The starting design is an 80-residue minibinder modelled against LptC, the periplasmic protein of the lipopolysaccharide ABC transporter of Syntrophotalea. Its first strand pairs with a target strand, while side chains from neighbouring strands rest on the adjacent surface. All structures and binding effects described here are computed, not measured.

Target sequence: MWTHRPEPVSEPPVDSLPANTDLALQDIQYTETSDGLRRWMLTAKSAAYDDQQSKSTVQDMRVEFFDKQGRVQMTLTSREGVWFSETGEIEARGNVVVKTTEGYTVYTERLRYRSRADEVSTDLPVRVESVNMRLSARGMHYRVKERLLTLDSQVKASLPAGIGN

Starting sequence: QDNRAEIYFPEPDDNGGYFQLTIYRIDDDGDDILTEKYIFYYIIDDDGELIDYAYEYYEYDEDGEIIYAKYIDDEDIDIN

A model of the two together, with the target as the first chain:
């Protein structure tokens, strides 16, 4: 069963509302649930909603993704996020960092999630780091259900210096 | 000259898992030609922290045959 629990309760900052703001909120938390299990949880410092574009913009975004046991398996942080409610697309912008429990960290400046396709992508430079490997590329696609990440072009791979002997 | 890569990382079990990095050269017809493959094995503790690792490395010729292979664990890590 699909449910969500939008629980934002905040007064908007009166003197700093973005243009075209129909609703402004602070200290946002939103939880996406599927089949009685949390799938992900979004937190942000503030949000502004534009009804004409069906678009929410959030500041200082953090998203936690949960495994079947309810443990955090991946986190995403960014300076800004945009949520298009009609399409279910989410875009992280500015200093995007994704960390996984398997020890990977992904760095890029913009990352888009398309919920209907369950796909994460960027066409910008991306850097992937772990204790045993560093990768860089231009462009990335991740198909979540297939657990397959594609680096689109300009791939460079190296082993980090100083990993254990 | 363009390349691309794929990383397949199956869901880990309680003790760890692996991932596979495959690197392709893109030929003049736009087809992917396998050139390199890494298989990285990792062991994690109950808190999800990495405690051990190893990898396999392969290079391929244009016919898809392995022309170089190397296995490295954390005692033999060779950083070039």
């Amino acid at each position: 069963m699909w449910t969500h629990r939008p629980e934002p309760v905040s007064e908007p900052p009166v003197d700093s509302l973005p243009a075209n703001t129909d609703l402004a909120l602070q200290d946002i938390q939103y939880t996406e649930t599927s089949d009685g299990l949390r799938r992900w949880m979004l937190t942000a410092k503030s949000a502004a909603y534009d009804d004409q574009q069906s678009k929410s913009t959030v500041q200082d975004m953090r998203v936690e993704f949960f495994d079947k046991q309810g443990r955090v398996q991946m986190t995403l942080t960014s300076r800004e996020g945009v949520w298009f409610s009609e399409t279910g697309e989410i875009e992280a912008r500015g200093n995007v960092v994704v960390k996984t429990t398997e020890g990977y960290t992904v760095y890029t400046e913009r990352l888009r999630y398309r919920s209907r396709a369950d796909e994460v992508s960027t066409d910008l430079p991306v850097r992937v780091e772990s204790v045993n490997m560093r990768l860089s590329a231009r462009g990335m696609h991740y198909r979540v259900k297939e657990r397959l990440l594609t680096l689109d072009s300009q791939v460079k791979a190296s082993l980090p210096a100083g990993i254990g002997n | 000259q363009d390349n691309r890569a794929e990383i397949y990382f199956p869901e880990p079990d309680d003790n760890g898992g692996y991932f596979q990095l495959t690197i392709y050269r893109i030929d003049d017809d736009g087809d992917d030609i396998l050139t390199e493959k890494y298989i990285f094995y990792y062991i994690i503790d109950d808190d999800g922290e990495l405690i051990d690792y190893a990898y396999e490395y392969y290079e391929y010729d244009e016919d898809g045959e392995i022309i170089y292979a190397k296995y490295i664990d954390d005692e033999d890590i060779d950083i070039n």

Residues numbered above 100 belong to the target. Binder residues A5, I7 and F9 form backbone hydrogen bonds with L151, L149 and R147, while F19 lies against Y104 and M133. Each mutant is built from and compared with the parent, the best design so far.

The first mutant changes E to I at position 6 and I to N at position 7, where the first strand grazes L148 to T150 and I7 rests on L149. The predicted result is a loss of binding. I6 meets L148 and N7 keeps the backbone bond, but a polar amide may suit the greasy L149 poorly.

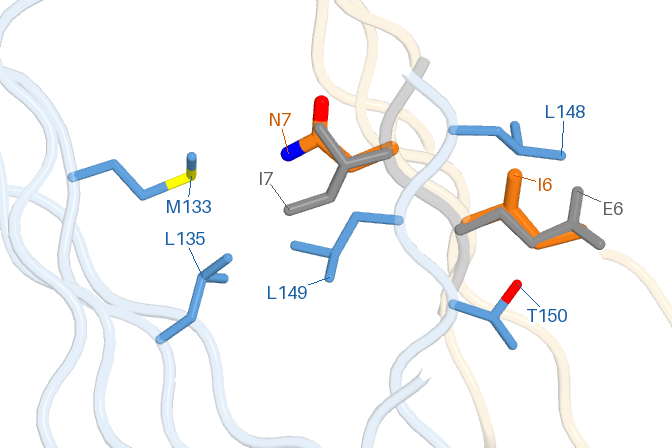
E to I at position 6 and I to N at position 7 near target L148 and L149, with old side chains gray, new ones orange and target residues blue. These views use one predicted model apiece and draw its polar contacts as dashes; the description keeps to bonds found in a majority of the models.

The next changes N to W at position 3, A to I at position 5 and I to A at position 7, which contact V155, L151 and L149. The computed outcome is strongly negative for binding. No reliable pose emerges, so the cause is uncertain, though reshuffling side-chain sizes may disrupt strand pairing.

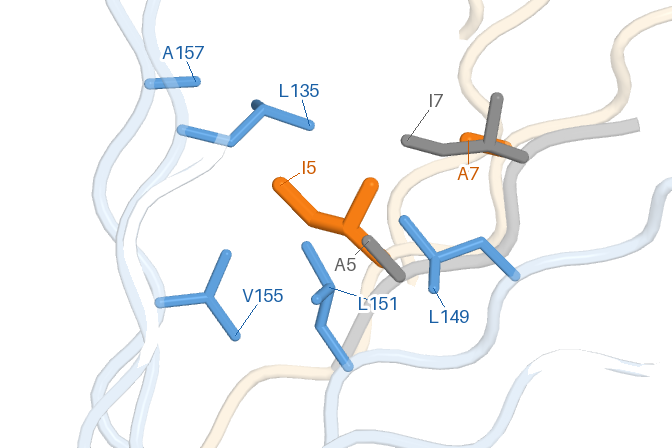
A to I at position 5 and I to A at position 7 near target L149, L151 and V155.

R to Q at position 4 and F to Y at position 19 alter strand residues touching D152 and the Y104–M133 patch, respectively. This binder is predicted to grip about as well as the parent. Q4 adds contact with T150 and a hydrogen bond to D152, while Y19 loses M133, so the effects may cancel.

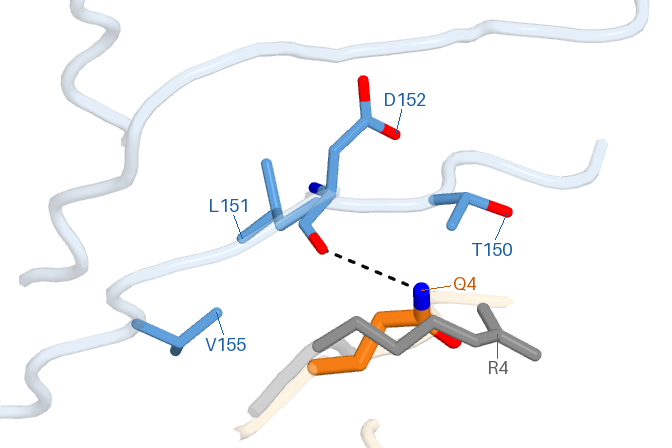
R to Q at position 4 near target T150 and D152.

In the loops, P to A at position 12 replaces a residue skimming E102 and R147, and I to L at position 77 one resting on I163. Predicted binding is preserved. Neither new residue holds a contact, suggesting that the old contacts matter little.

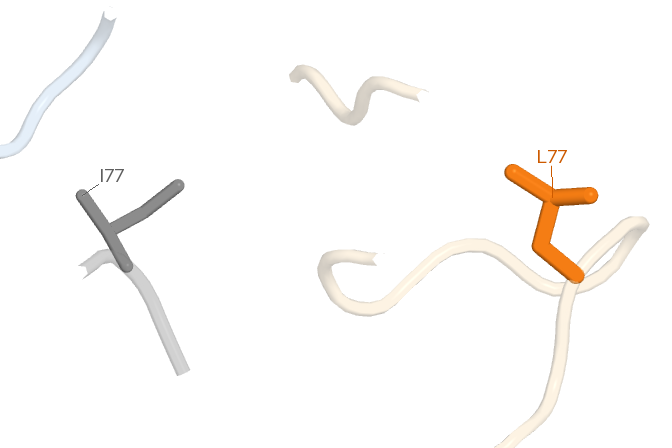
I to L at position 77, with the old binder overlaid on the new pose and no target residue nearby.

N to T at position 3 comes with I to Y at position 44. N3 hydrogen-bonds to the backbone of Q154 and V155, whereas I44, in the third strand, has no lasting partner. The mutant is predicted to outbind the parent and replaces it. T3 now pairs backbone to backbone with Q154 and Y44 stays unengaged, so longer strand pairing is a plausible cause, though neither mutation is isolated.

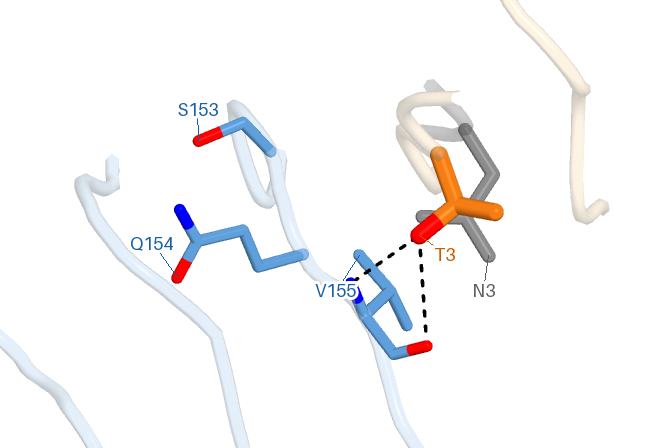
N to T at position 3 near target S153, Q154 and V155.

Y to D at position 8 and F to V at position 19 remove one ring brushing E146 to L148 and another lying on Y104 and M133. The result is a predicted gain in binding, and both mutations carry forward. V19 contacts E102 and Y104, while binder L21 and F40 take up M133. The smaller valine may let the sheet settle, and D8, though barely in contact, may complement the positive R147.

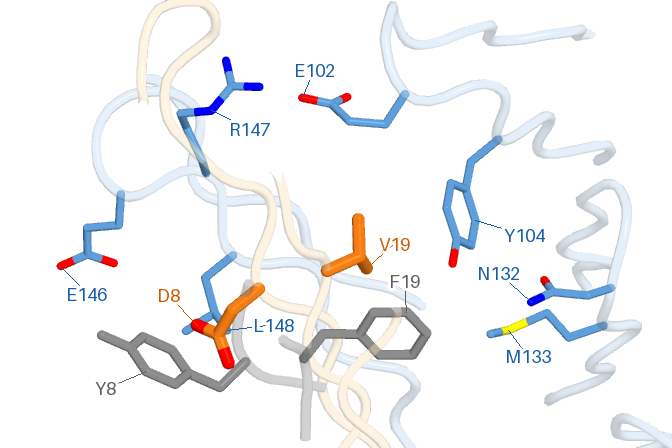
Y to D at position 8 and F to V at position 19 near target Y104, M133 and R147.

Another mutant changes F to Q at position 9, P to F at position 12 and D to S at position 76, all in loops. Only F9 is closely engaged, among E102, Y104, Y142 and R147. The computed effect on binding is negative. Q9 retains only E102, the other new residues make no stable contact, and L21 and F40 leave M133. The ring at position 9 probably helps seat this region.

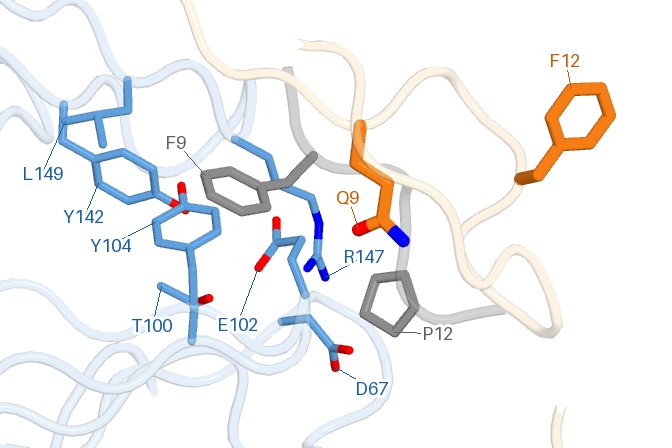
F to Q at position 9 and P to F at position 12 near target E102, Y104, Y142 and R147.

E to L at position 6, lightly touching L148 to T150, accompanies F to Q at position 40, where the third strand covers N132 and M133. Predicted binding is diminished. L6 rests on L148 and T150, but Q40 only skims Y104 and N132. Lost aromatic packing may be responsible, even though binder Y38 reaches M133.

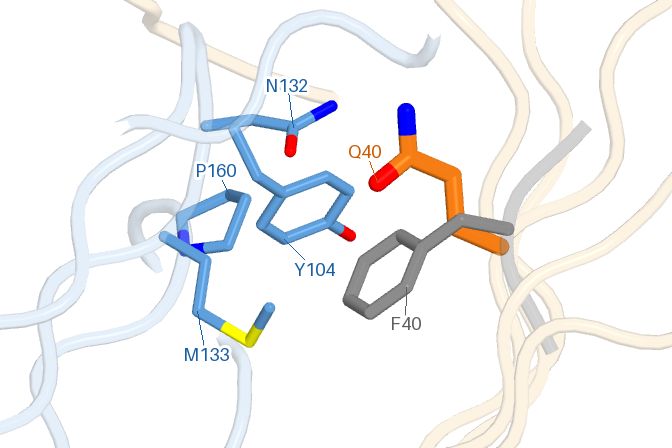
F to Q at position 40 near target Y104, N132 and M133.

T to R at position 22, L to V at position 50 and K to E at position 70 affect three strands. T22 has no steady partner, L50 grazes V131, and K70 grazes I163. This binder is predicted to grip better and becomes the parent. V50 meets E102 and binder D52 hydrogen-bonds to N132, while R22 only brushes L148 and E70 is free. A closer fit of the fourth strand may explain the gain, but no single mutation can be credited.

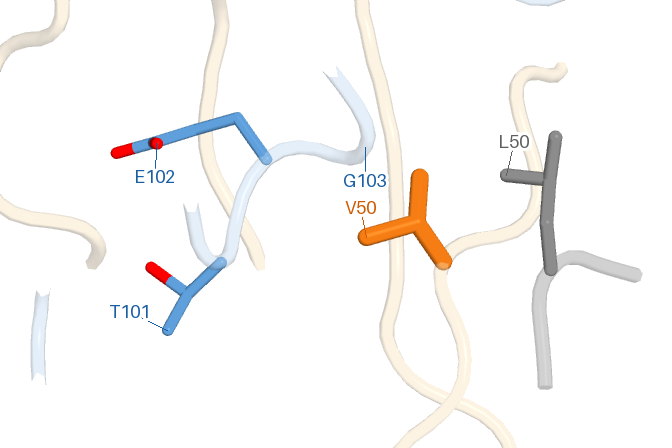
L to V at position 50 near target E102, with the old binder overlaid on the new pose.

P to F at position 10 alters a loop residue skimming E102 and R147, and E to L at position 49 an unengaged strand residue. The mutant underperforms the parent in predicted binding. Neither adds a contact, and those of V50 and D52 disappear, perhaps because the fourth strand sits differently.

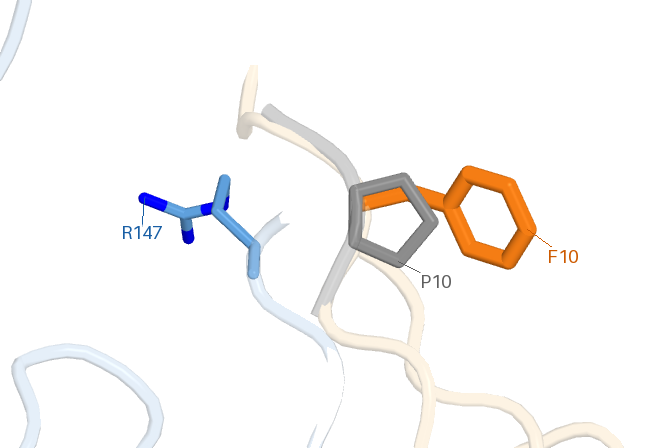
P to F at position 10 near target R147.

E to P at position 11 replaces a loop residue lying against R147, and I to Y at position 79 one with no regular partner. The predicted result is weaker binding. P11 scarcely reaches R147, Y79 stays free, and F9 loses E102. Removing an acid beside arginine, or stiffening the loop, may be costly.

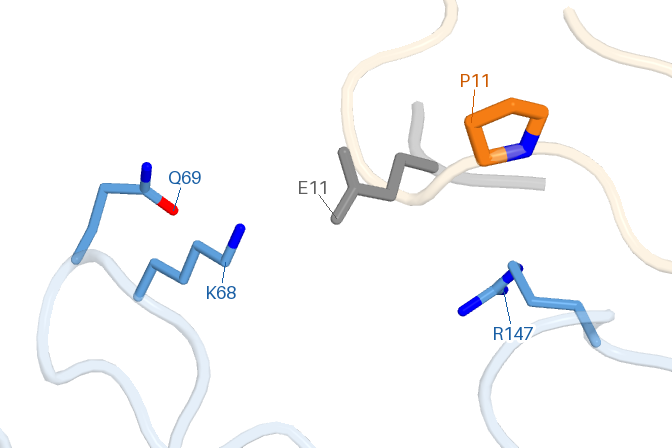
E to P at position 11 near target K68, Q69 and R147.

D to E at position 2 comes with D to N at position 52. D2 touches S153 and hydrogen-bonds to Q154, while D52 bonds to N132. The computed outcome is flat for binding. E2 keeps S153, but both hydrogen bonds vanish, suggesting that neither is essential.

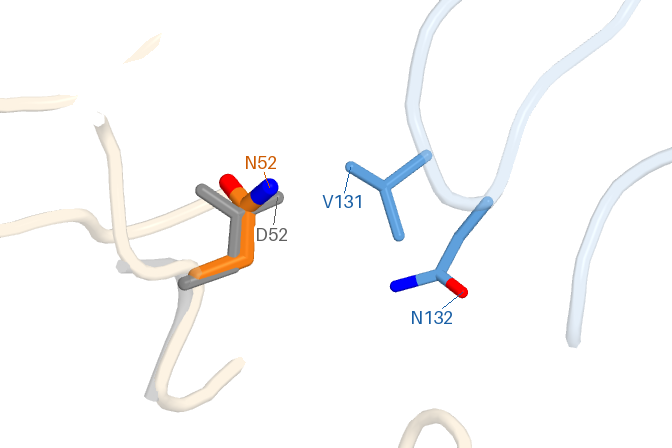
D to N at position 52 near target V131 and N132.

E to T at position 6, grazing L148 to T150, is paired with I to V at position 77, which by now has no stable contact. The predicted grip is about the same. T6 and R4 settle on T150 while E11 leaves R147, apparently an even exchange.

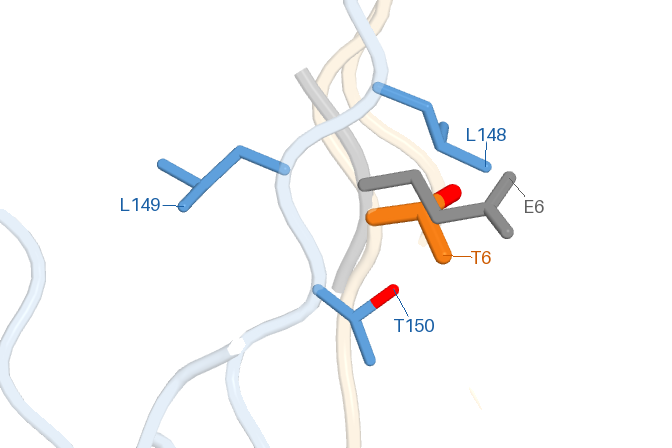
E to T at position 6 near target L148, L149 and T150.

E to T at position 6, the same lightly engaged site, recurs with D to N at position 61, a loop residue without target partners. Predicted binding is preserved. T6 again meets T150 and N61 stays free, so the added contact seems worth little.

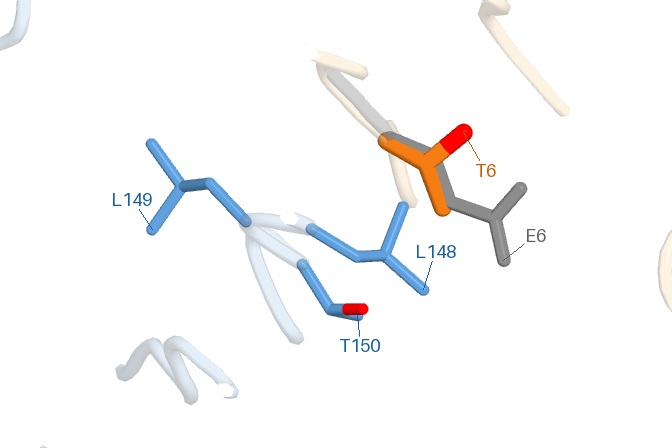
E to T at position 6 beside target L148 to T150.

A to W at position 5, E to R at position 6 and E to Q at position 11 come together. A5 nestles against L151 and V155, E6 brushes the target strand, and E11 lies on R147. The mutant is predicted to bind far worse than the parent. W5 additionally reaches L135 and A157, R6 meets T150 and Q11 bonds to R147, but the pose shifts and D2 and T3 lose their bonds to Q154. The bulky indole may pry the strand's start away.

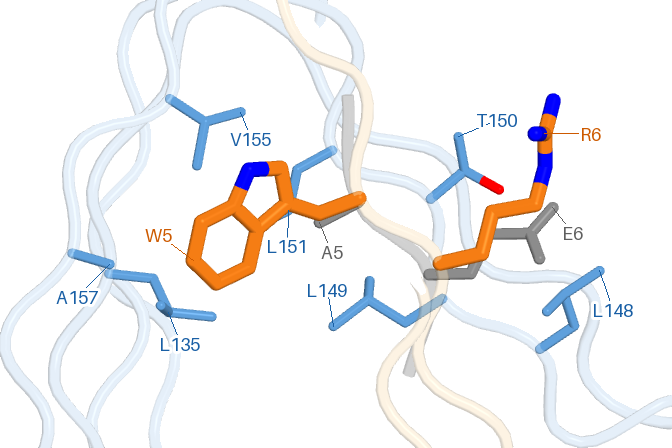
A to W at position 5 and E to R at position 6 near target L135, T150, L151 and V155.

E to P at position 11, beside R147, is combined with D to N at position 74, an unengaged loop site. The result is a predicted loss of binding. P11 still touches R147 and N74 stays free, but the pose shifts, costing L21, V50 and D52 contacts. Both mutants with this proline fare worse, implicating it as the likely cause.

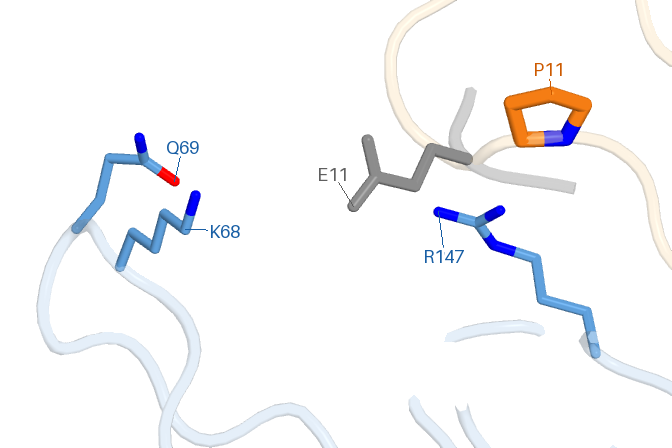
E to P at position 11 beside target K68, Q69 and R147.

The best design therefore carries T3, D8, V19, R22, Y44, V50 and E70. It is predicted to bind far better than the starting design, with a confidently modelled interface.

Final sequence: QDTRAEIDFPEPDDNGGYVQLRIYRIDDDGDDILTEKYIFYYIYDDDGEVIDYAYEYYEYDEDGEIIYAEYIDDEDIDIN

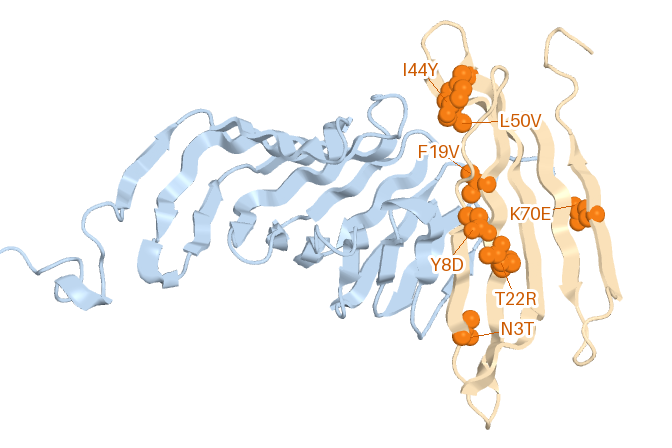
The final complex, with the target pale blue, the binder pale orange and side chains that differ from the start as orange spheres.

The predictions favor a binder whose backbone pairs with the target from R147 to V155 through positions 3, 5, 7 and 9. Because mutations come in groups, side-chain preferences remain inferences: threonine at 3, a small residue at 5, a hydrophobic one at 7 and an aromatic ring at 9, followed by glutamate at 11 beside R147. Alongside, compact valines at 19 and 50 suit the surface around E102, while L21 and F40 cover M133. The predictions disfavor bulk at 5, polar amides at 7, 9 or 40, and proline at 11, and extra contacts appear to offer little when they displace the paired strand.